# Shaping a minibinder against the Tol-pal system-associated acyl-CoA thioesterase

Let us begin with a tyrosine. It sat in a loop of our target, the bacterial Tol-pal system-associated acyl-CoA thioesterase, at a site that also took in the adjoining helix and a strand.

Here is the target: MSLDPFEWPLRIYFEDTDAAGIVYHARYLHYMERARTEWLRAKGMDVQELARDKRIVFTVRSVCVDYLRPARLSDTVYASVVVRRVGGASIDLSQVIRRDHETLCDGTVRLACVDVDSMRPRGIPKVLASAIRHDTKK

And here is the starting minibinder, 93 residues long: SLFFKFLPNYYAYLLSINGKGKKPNLFLILPFSSFKSLKKAKEFLEEAKKEYPEAKNAVLFDMKKKINYILAGDKEYKTESQEEVLEIIKKSN

Predicted complex (target, then binder):
Amino acid sequence: MSLDPFEWPLRIYFEDTDAAGIVYHARYLHYMERARTEWLRAKGMDVQELARDKRIVFTVRSVCVDYLRPARLSDTVYASVVVRRVGGASIDLSQVIRRDHETLCDGTVRLACVDVDSMRPRGIPKVLASAIRHDTKK
Amino acid sequence: SLFFKFLPNYYAYLLSINGKGKKPNLFLILPFSSFKSLKKAKEFLEEAKKEYPEAKNAVLFDMKKKINYILAGDKEYKTESQEEVLEIIKKSN
């Protein structure tokens, strides 16, 4: 049985846009980051608590983004998170920014699990990895 | 970084155009490298260029001023227009 992906709503404000009302590319990356933060929070793992208690952070290792149509001032958009793969120290995600039924931006994101003290790759804690893998079956 | 970097002042990243397939995409190497300080953002770009010499383009976005500072090849550009950022990168690659 398939469920809708995790989504986080955002409103486009003046500071997000250039003089023509077009959202800056860096802002789409910020929207995707906020959606990931809220996605982890929905799984019971606040980003600050992961760093404090588990001594890990998820960093973006890479992203490939297809900018299909611009978001504009006053739009309400939705940033999705779909888990594609969970590796030992990595997570592959798909993230979409949409307005209504229209895809504006489509991203493929690779996260690395990193030790906050050494900043080197580290294995994803088993309980967290299991919770994240549960989303791949949606 | 997801570790409480609310409201950064600068985004800094390297990029290349992925020309494979039917829809070329921008490839952002480190999209969450954001900073409160311009000095830290510039240091990040200098170190990143050493680590990723194949990335021919660098962008530093000043979020408060809404200015993109672009290094494309050996040339420097500055624009407040998002469309111009893409044009500069495409013409330089």
């Amino acid at each position: 049985m398939s469920l809708d992906p995790f989504e986080w709503p955002l409103r486009i404000y003046f500071e997000d846009t250039d003089a023509a009302g077009i959202v800056y590319h860096a802002r789409y990356l910020h929207y995707m980051e906020r959606a990931r933060t809220e996605w982890l929070r929905a799984k019971g793992m606040d980003v600050q608590e992961l760093a404090r208690d588990k001594r890990i952070v998820f960093t973006v290792r890479s992203v490939c983004v297809d900018y299909l149509r611009p978001a504009r001032l006053s739009d309400t958009v939705y940033a999705s998170v779909v888990v594609r793969r969970v590796g030992g120290a990595s997570i592959d995600l798909s993230q979409v920014i949409r307005r209504d039924h229209e895809t504006l931006c489509d991203g493929t994101v690779r996260l690395a699990c990193v030790d906050v003290d050494s900043m080197r790759p580290r294995g994803i804690p088993k309980v967290l990895a299991s919770a994240i893998r549960h989303d791949t079956k949606k | 970084s997801l570790f409480f970097k609310f409201l950064p002042n600068y985004y800094a990243y390297l990029l290349s155009i992925n020309g494979k397939g039917k829809k070329p995409n921008l490839f952002l190497i480190l999209p969450f490298s954001s900073f409160k300080s311009l000095k830290k953002a510039k240091e990040f770009l200098e170190e990143a260029k050493k680590e990723y010499p194949e990335a021919k383009n660098a962008v530093l976005f000043d979020m408060k001023k809404k200015i993109n500072y672009i290094l494309a090849g050996d040339k420097e550009y500055k624009t407040e227009s998002q469309e111009e950022v893409l044009e500069i990168i495409k013409k330089s690659n």

All the structures and binding effects that follow were predicted by a model, and none is an experimental finding. Each candidate was made from the best design so far, which I will call the parent, and compared with it. Residues belong to the binder unless I assign them to the target.

## Asparagine 18 to lysine, phenylalanine 32 to glutamate, glutamine 82 to phenylalanine

Asn18 grazed target Cys64, and Phe32 lay against target Leu29 and Val60. Gln82, in a helix, nestled against target Ile22 and our tyrosine, Tyr24, and hydrogen-bonded to target Asp18 and His25. In predicted binding, the advantage went to the parent. The candidate could not be placed reliably, so the cause stayed open.

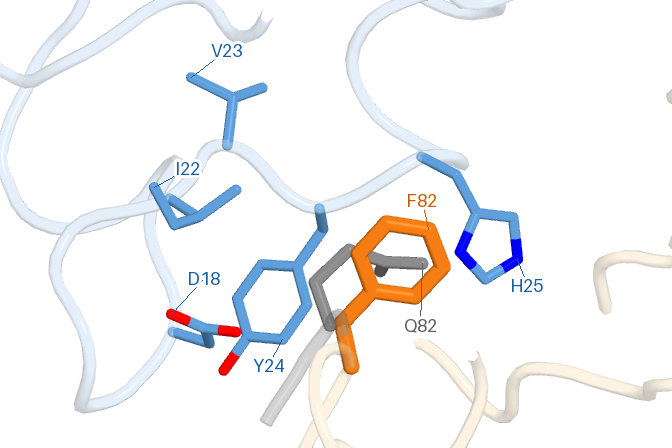
Glutamine 82 to phenylalanine, with the old side chain gray, the new one orange, and target Asp18 and Ile22 through His25 blue. Each close-up shows one of several predicted models, with close polar atoms joined by dashes; the discussion ignores those that don't recur across predictions.

## Leucine 28 to glutamate

Leu28, in the second strand, just reached target Val63. There was reason to expect that glutamate left binding about the same, and the parent stayed. Glu28 only brushed target Val63 and Cys64, perhaps remaining exposed enough for water to accommodate its charge.

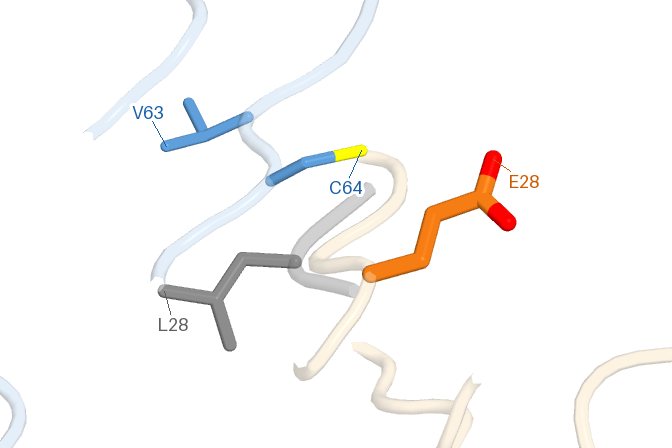
Leucine 28 to glutamate near target Val63 and Cys64, with the old binder overlaid on the new pose.

## Asparagine 68 to glutamine

Asn68, in the fourth strand, scarcely met target Tyr24. With glutamine, the binder's predicted hold was stronger, and this became the parent. Gln68 rested against the tyrosine, although Glu80 lost its backbone hydrogen bond to that residue. One extra methylene probably supplied the reach.

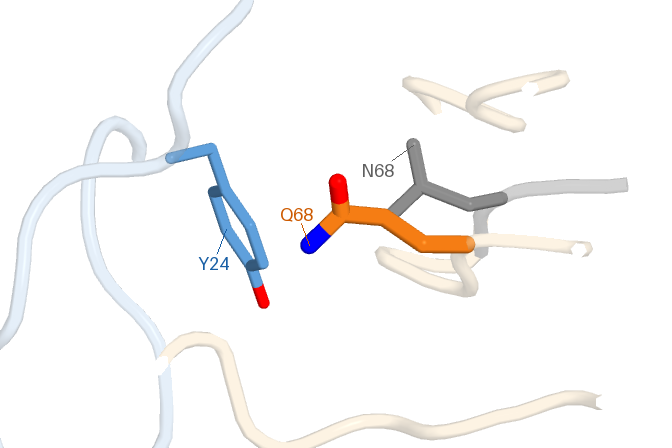
Asparagine 68 to glutamine beside target Tyr24.

## Leucine 30 to phenylalanine, lysine 66 to isoleucine

Leu30 touched target Ser62. Lys66 lay against target Glu15 and Tyr24 and hydrogen-bonded to the target backbone at Phe14 and Thr17. The modelled complex was far looser than the parent's, with no dependable pose. Isoleucine's side chain cannot donate hydrogen bonds, a plausible cause, though neither mutation was tested alone.

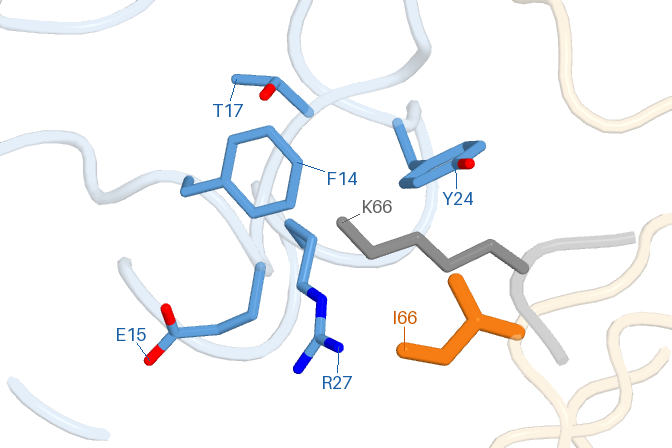
Lysine 66 to isoleucine among target Phe14, Glu15, Thr17, Tyr24 and Arg27.

## Tyrosine 13 to phenylalanine, lysine 49 to leucine, glutamine 68 to asparagine

Tyr13 skimmed target His25 and Ala26, Lys49 had no lasting contact, and Gln68 leaned on target Tyr24. Computed binding favored the parent by a wide margin. No trustworthy pose emerged, but undoing the gain at position 68 probably contributed.

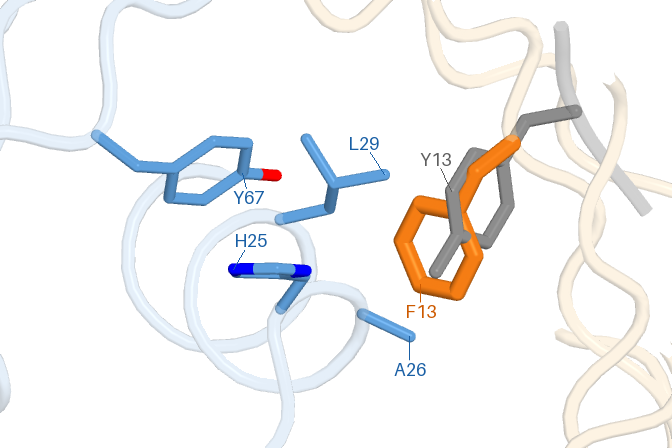
Tyrosine 13 to phenylalanine, overlaid on the earlier pose near target His25, Ala26, Leu29 and Tyr67.

## Serine 16 to threonine, lysine 23 to arginine, glutamate 80 to lysine

Ser16 had no regular target partner. In the loops, Lys23 now only grazed target Asp66, and Glu80 brushed target Asp18 and Tyr24. These mutations were expected to make binding far stronger, and all three were kept. Arg23 formed a salt bridge with target Asp66, while Asn25 gained a backbone hydrogen bond to target Tyr67. Arginine's broad charged group may have suited the carboxylate, but its share was not isolated.

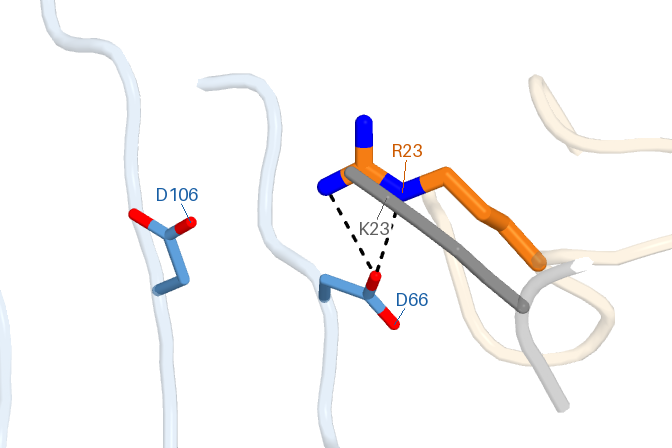
Lysine 23 to arginine with target Asp66 and Asp106.

## Leucine 30 to tyrosine, serine 33 to glutamate

In the second strand, Leu30 rested on target Ser62, while Ser33 made no consistent contact. This candidate's modelled grip was stronger, so it became the parent. Neither new residue steadily touched the target. Phe61 gained target Ala26 and Met63 lost target Arg27, a trade that did not clearly explain the improvement.

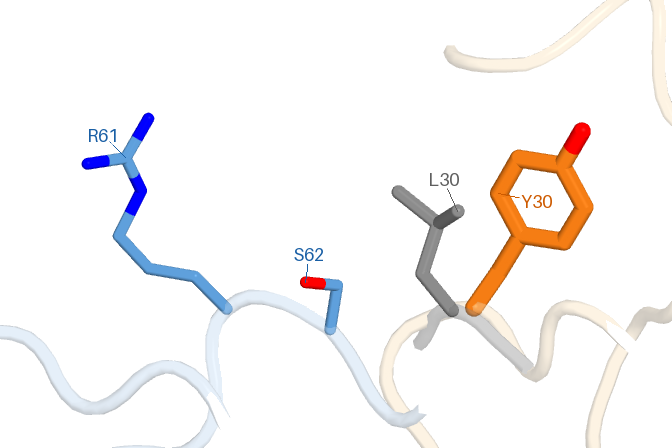
Leucine 30 to tyrosine near target Arg61 and Ser62.

## Threonine 16 to serine, arginine 23 to lysine, glutamate 46 to lysine

Of these three, only Arg23 engaged the target, through its bridge to target Asp66. The complex was predicted to be looser than the parent's. The binder shifted, Lys23 found no stable partner, and the backbone bond to target Tyr67 passed from Asn25 to Leu26. That fitted a role for arginine, although position 16 had again changed alongside it.

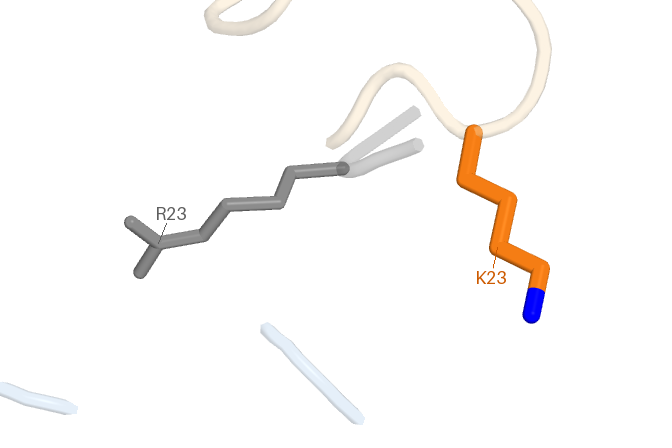
Arginine 23 to lysine, with the old binder overlaid on the new pose.

## Proline 31 to alanine, serine 81 to aspartate

Pro31 lightly touched target Val60 and Arg61, as Ser81 did target Asp18. In predicted binding, the advantage went to the candidate, and both mutations were carried forward. Curiously, Ala31 made no steady contact, and Asp81 put a negative charge beside target Asp18. Elsewhere, Tyr11 gained a hydrogen bond to target Arg27 and Phe27 met target His25, while Asn25 lost its bonds to target Tyr67. Removing proline may have relaxed the strand, but the two effects were not separated.

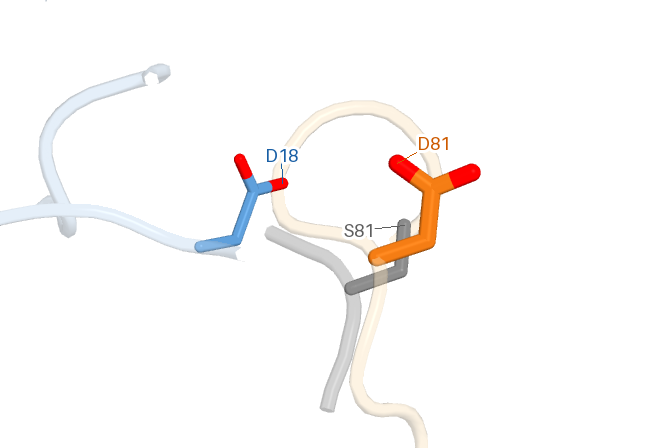
Serine 81 to aspartate beside target Asp18.

## Glutamine 68 to phenylalanine

Gln68 lay against target Tyr24. There was reason to expect far weaker binding with phenylalanine. The ring still met the tyrosine, but Lys66 lost its packing and hydrogen bond with target Phe14. The added bulk may have disturbed that neighboring anchor.

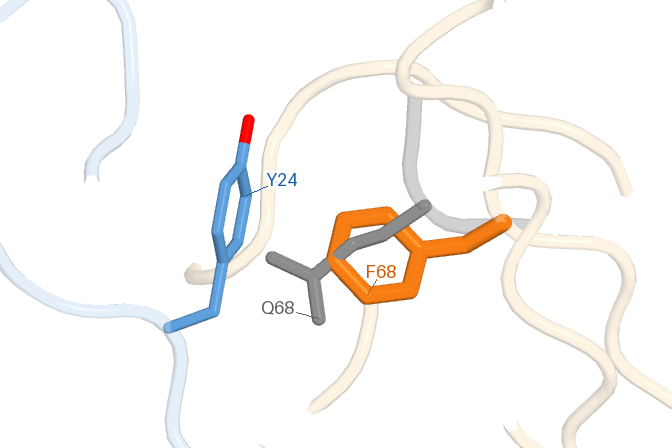
Glutamine 68 to phenylalanine beside target Tyr24.

## Phenylalanine 32 to glutamate, glutamine 82 to phenylalanine, valine 85 to isoleucine

Phe32 covered target Ala26 and Leu29. Gln82 hydrogen-bonded to target His25, which Val85 also touched. This candidate's computed hold was far weaker. Glu32 gave up both nonpolar contacts, Phe82 lost the histidine bond, and Ile85 hardly reached that histidine. Any of these could have contributed.

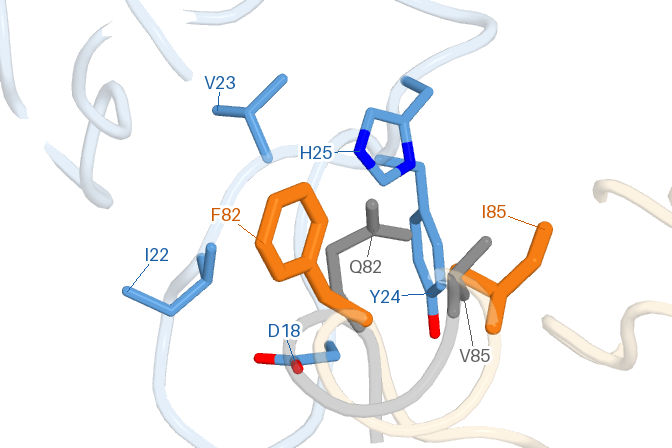
Glutamine 82 to phenylalanine and valine 85 to isoleucine, with target Asp18 and Ile22 through His25.

## Leucine 26 to phenylalanine

Leu26 lay along the target strand at Cys64, Val65 and Asp66. With phenylalanine, the modelled complex was looser. The ring missed target Val65, and Arg23 lost its salt bridge to target Asp66, suggesting that the larger side chain fitted this stretch less well.

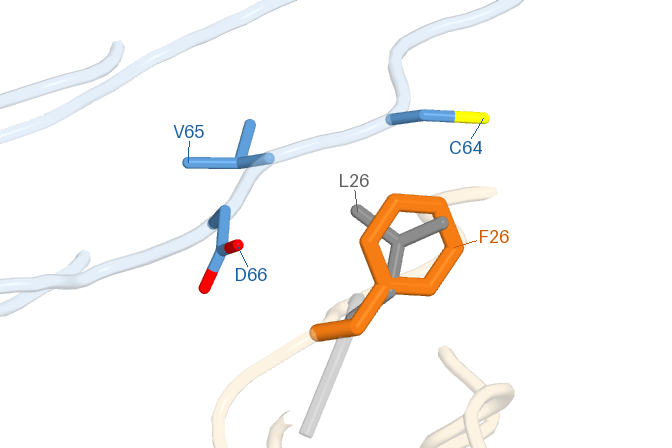
Leucine 26 to phenylalanine along target Cys64, Val65 and Asp66.

## Tyrosine 13 to histidine, glutamine 68 to tryptophan

Tyr13 sat at the fringe of target His25 and Ala26, and Gln68 against target Tyr24. Predicted binding heavily favored the parent. The candidate's placement was uncertain, though crowding at position 68 would fit the earlier phenylalanine result.

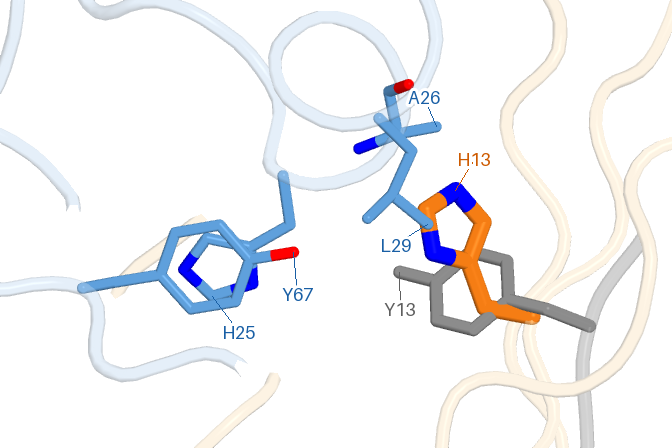
Tyrosine 13 to histidine, overlaid on the earlier pose near target His25, Ala26, Leu29 and Tyr67.

## Glutamine 82 to phenylalanine

Here this mutation came alone. Gln82 contacted target Asp18, Ile22, Tyr24 and His25, with hydrogen bonds to the first and last. Phenylalanine was expected to make binding far weaker. It kept the backbone bond to target Asp18 and spread across target Ile22 through His25, but lost the hydrogen bond to the histidine. Nonpolar packing apparently could not replace glutamine's polar fit.

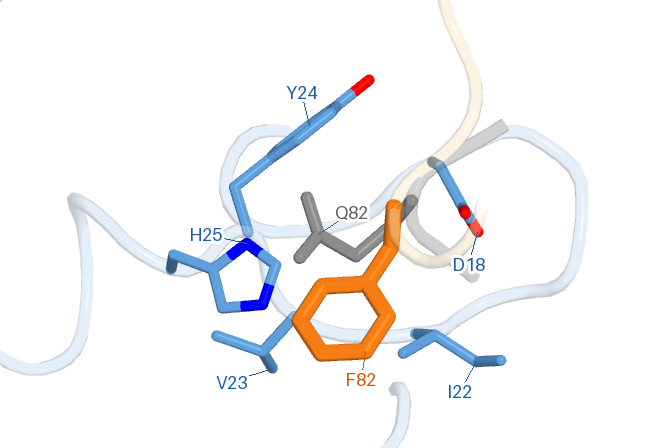
Glutamine 82 to phenylalanine among target Asp18, Ile22, Val23, Tyr24 and His25.

## Isoleucine 29 to leucine, phenylalanine 32 to leucine

Ile29 touched target Leu29 and paired backbones with target Val63, while Phe32 spanned target Ala26 and Leu29. With two leucines, the predicted hold was weaker. Position 29 kept its contacts, but Leu32 fell short of target Ala26, making the missing ring the likelier cause.

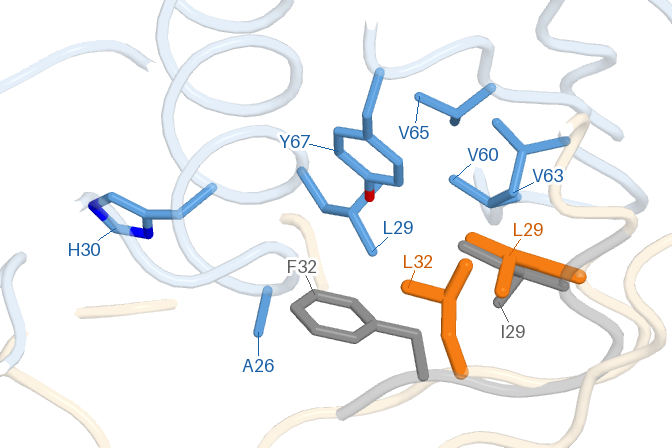
Isoleucine 29 and phenylalanine 32 to leucine, near target Ala26, Leu29 and Val63.

## Asparagine 25 to arginine, phenylalanine 32 to tryptophan

Asn25, in a loop, brushed target Val65 and Asp66, and Phe32 sat on target Ala26 and Leu29. The computed complex was far looser than the parent's. Arg25 gained packing and a backbone bond with target Tyr67, but Trp32 lost target Ala26 and Leu26 lost target Val65. Either larger residue might have upset the fit.

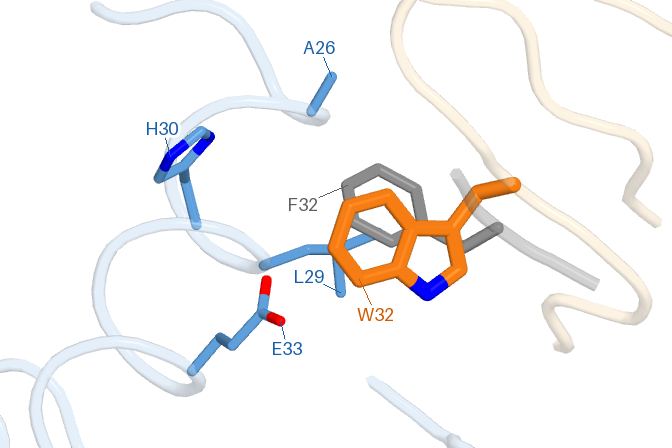
Phenylalanine 32 to tryptophan near target Ala26, Leu29, His30 and Glu33.

## Tyrosine 11 to arginine, leucine 28 to valine

Tyr11, in the first strand, lay across target Ala26, Arg27 and His30, hydrogen-bonding to the arginine. Leu28 touched target Cys64. In modelled binding, the parent had a large advantage. Val28 kept its contact, while Arg11 bonded to target His30 and Glu33 but left target Ala26 and Arg27. A new salt bridge seemingly did not repay the loss of the ring's coverage.

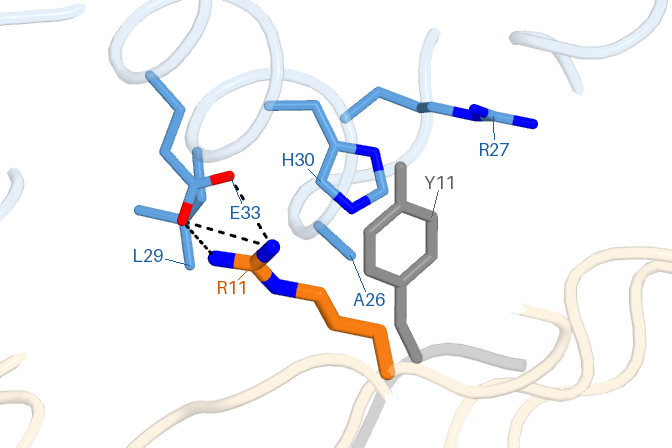
Tyrosine 11 to arginine with target Ala26, Arg27, Leu29, His30 and Glu33.

## Tyrosine 13 to phenylalanine, threonine 16 to serine, aspartate 81 to serine

Tyr13 grazed target His25 and Ala26, Thr16 had no persistent contact, and Asp81 sat near target Asp18. There was reason to expect much weaker binding from this trio. Yet Phe13 settled on target Ala26 and Leu29, and Ser81 removed the pairing of like charges. The contacts did not explain the loss.

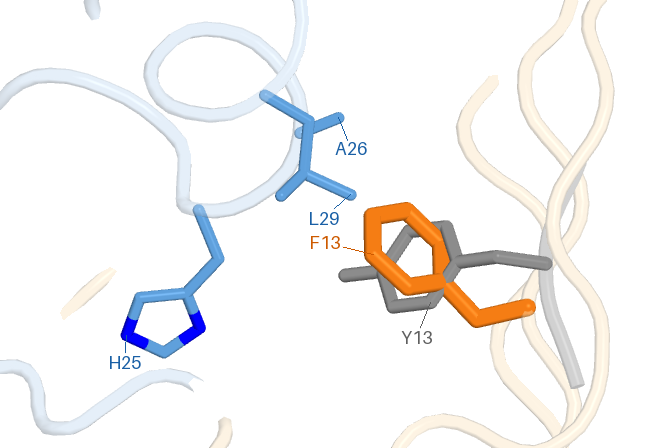
Tyrosine 13 to phenylalanine near target His25, Ala26 and Leu29.

## Methionine 63 to tyrosine, glutamine 82 to phenylalanine

Met63, in a loop, touched target Arg27, and Gln82 hydrogen-bonded to target His25. The candidate's predicted grip was far weaker. Tyr63 met target Glu15 instead, and Phe82 again lacked the histidine bond. Since Phe82 alone had been so costly, the tyrosine's effect remained unclear.

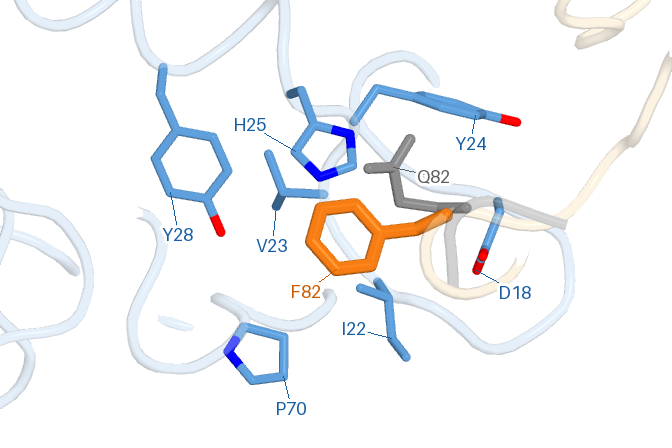
Glutamine 82 to phenylalanine with target Asp18, Ile22 through His25, Tyr28 and Pro70.

## What this target wants from a binder

The best design was the candidate that introduced Ala31 and Asp81, having inherited Gln68, Thr16, Arg23, Lys80, Tyr30 and Glu33. It was predicted to bind far better than the start, with a confidently modelled interface.

Here is its sequence: SLFFKFLPNYYAYLLTINGKGKRPNLFLIYAFESFKSLKKAKEFLEEAKKEYPEAKNAVLFDMKKKIQYILAGDKEYKTKDQEEVLEIIKKSN

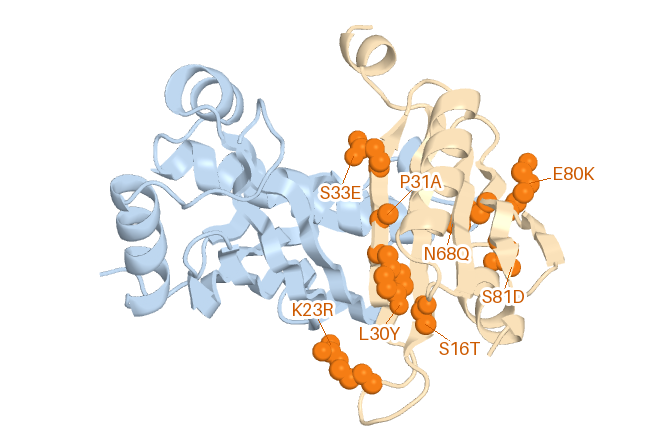
The final complex, with the target pale blue, the binder pale orange, and side chains that differ from the start as orange spheres.

So let us return to our tyrosine. Around target Tyr24, the predictions favored long, flexible, polar side chains: Gln68 against the ring, Gln82 hydrogen-bonding to target His25, and Lys66 reaching the target backbone at Phe14 and Thr17. On the target helix from Ala26 to His30, they favored the aromatic rings of binder Tyr11 and Phe32, though that evidence came from combined mutations.

Along the target strand, the favored design paired the backbones of Phe27 and Ile29 with target Val65 and Val63, kept leucine at position 26, and offered Arg23 to target Asp66 and Asp106. Position 28 tolerated a charge in the starting design.

The predictions argued against phenylalanine at positions 26, 68 and 82, each tested alone. Every candidate that replaced Tyr13 or Phe32 also fell behind, always with other mutations present. Above all, they favored preserving the polar contacts around the target's tyrosine loop over filling that space with aromatic rings.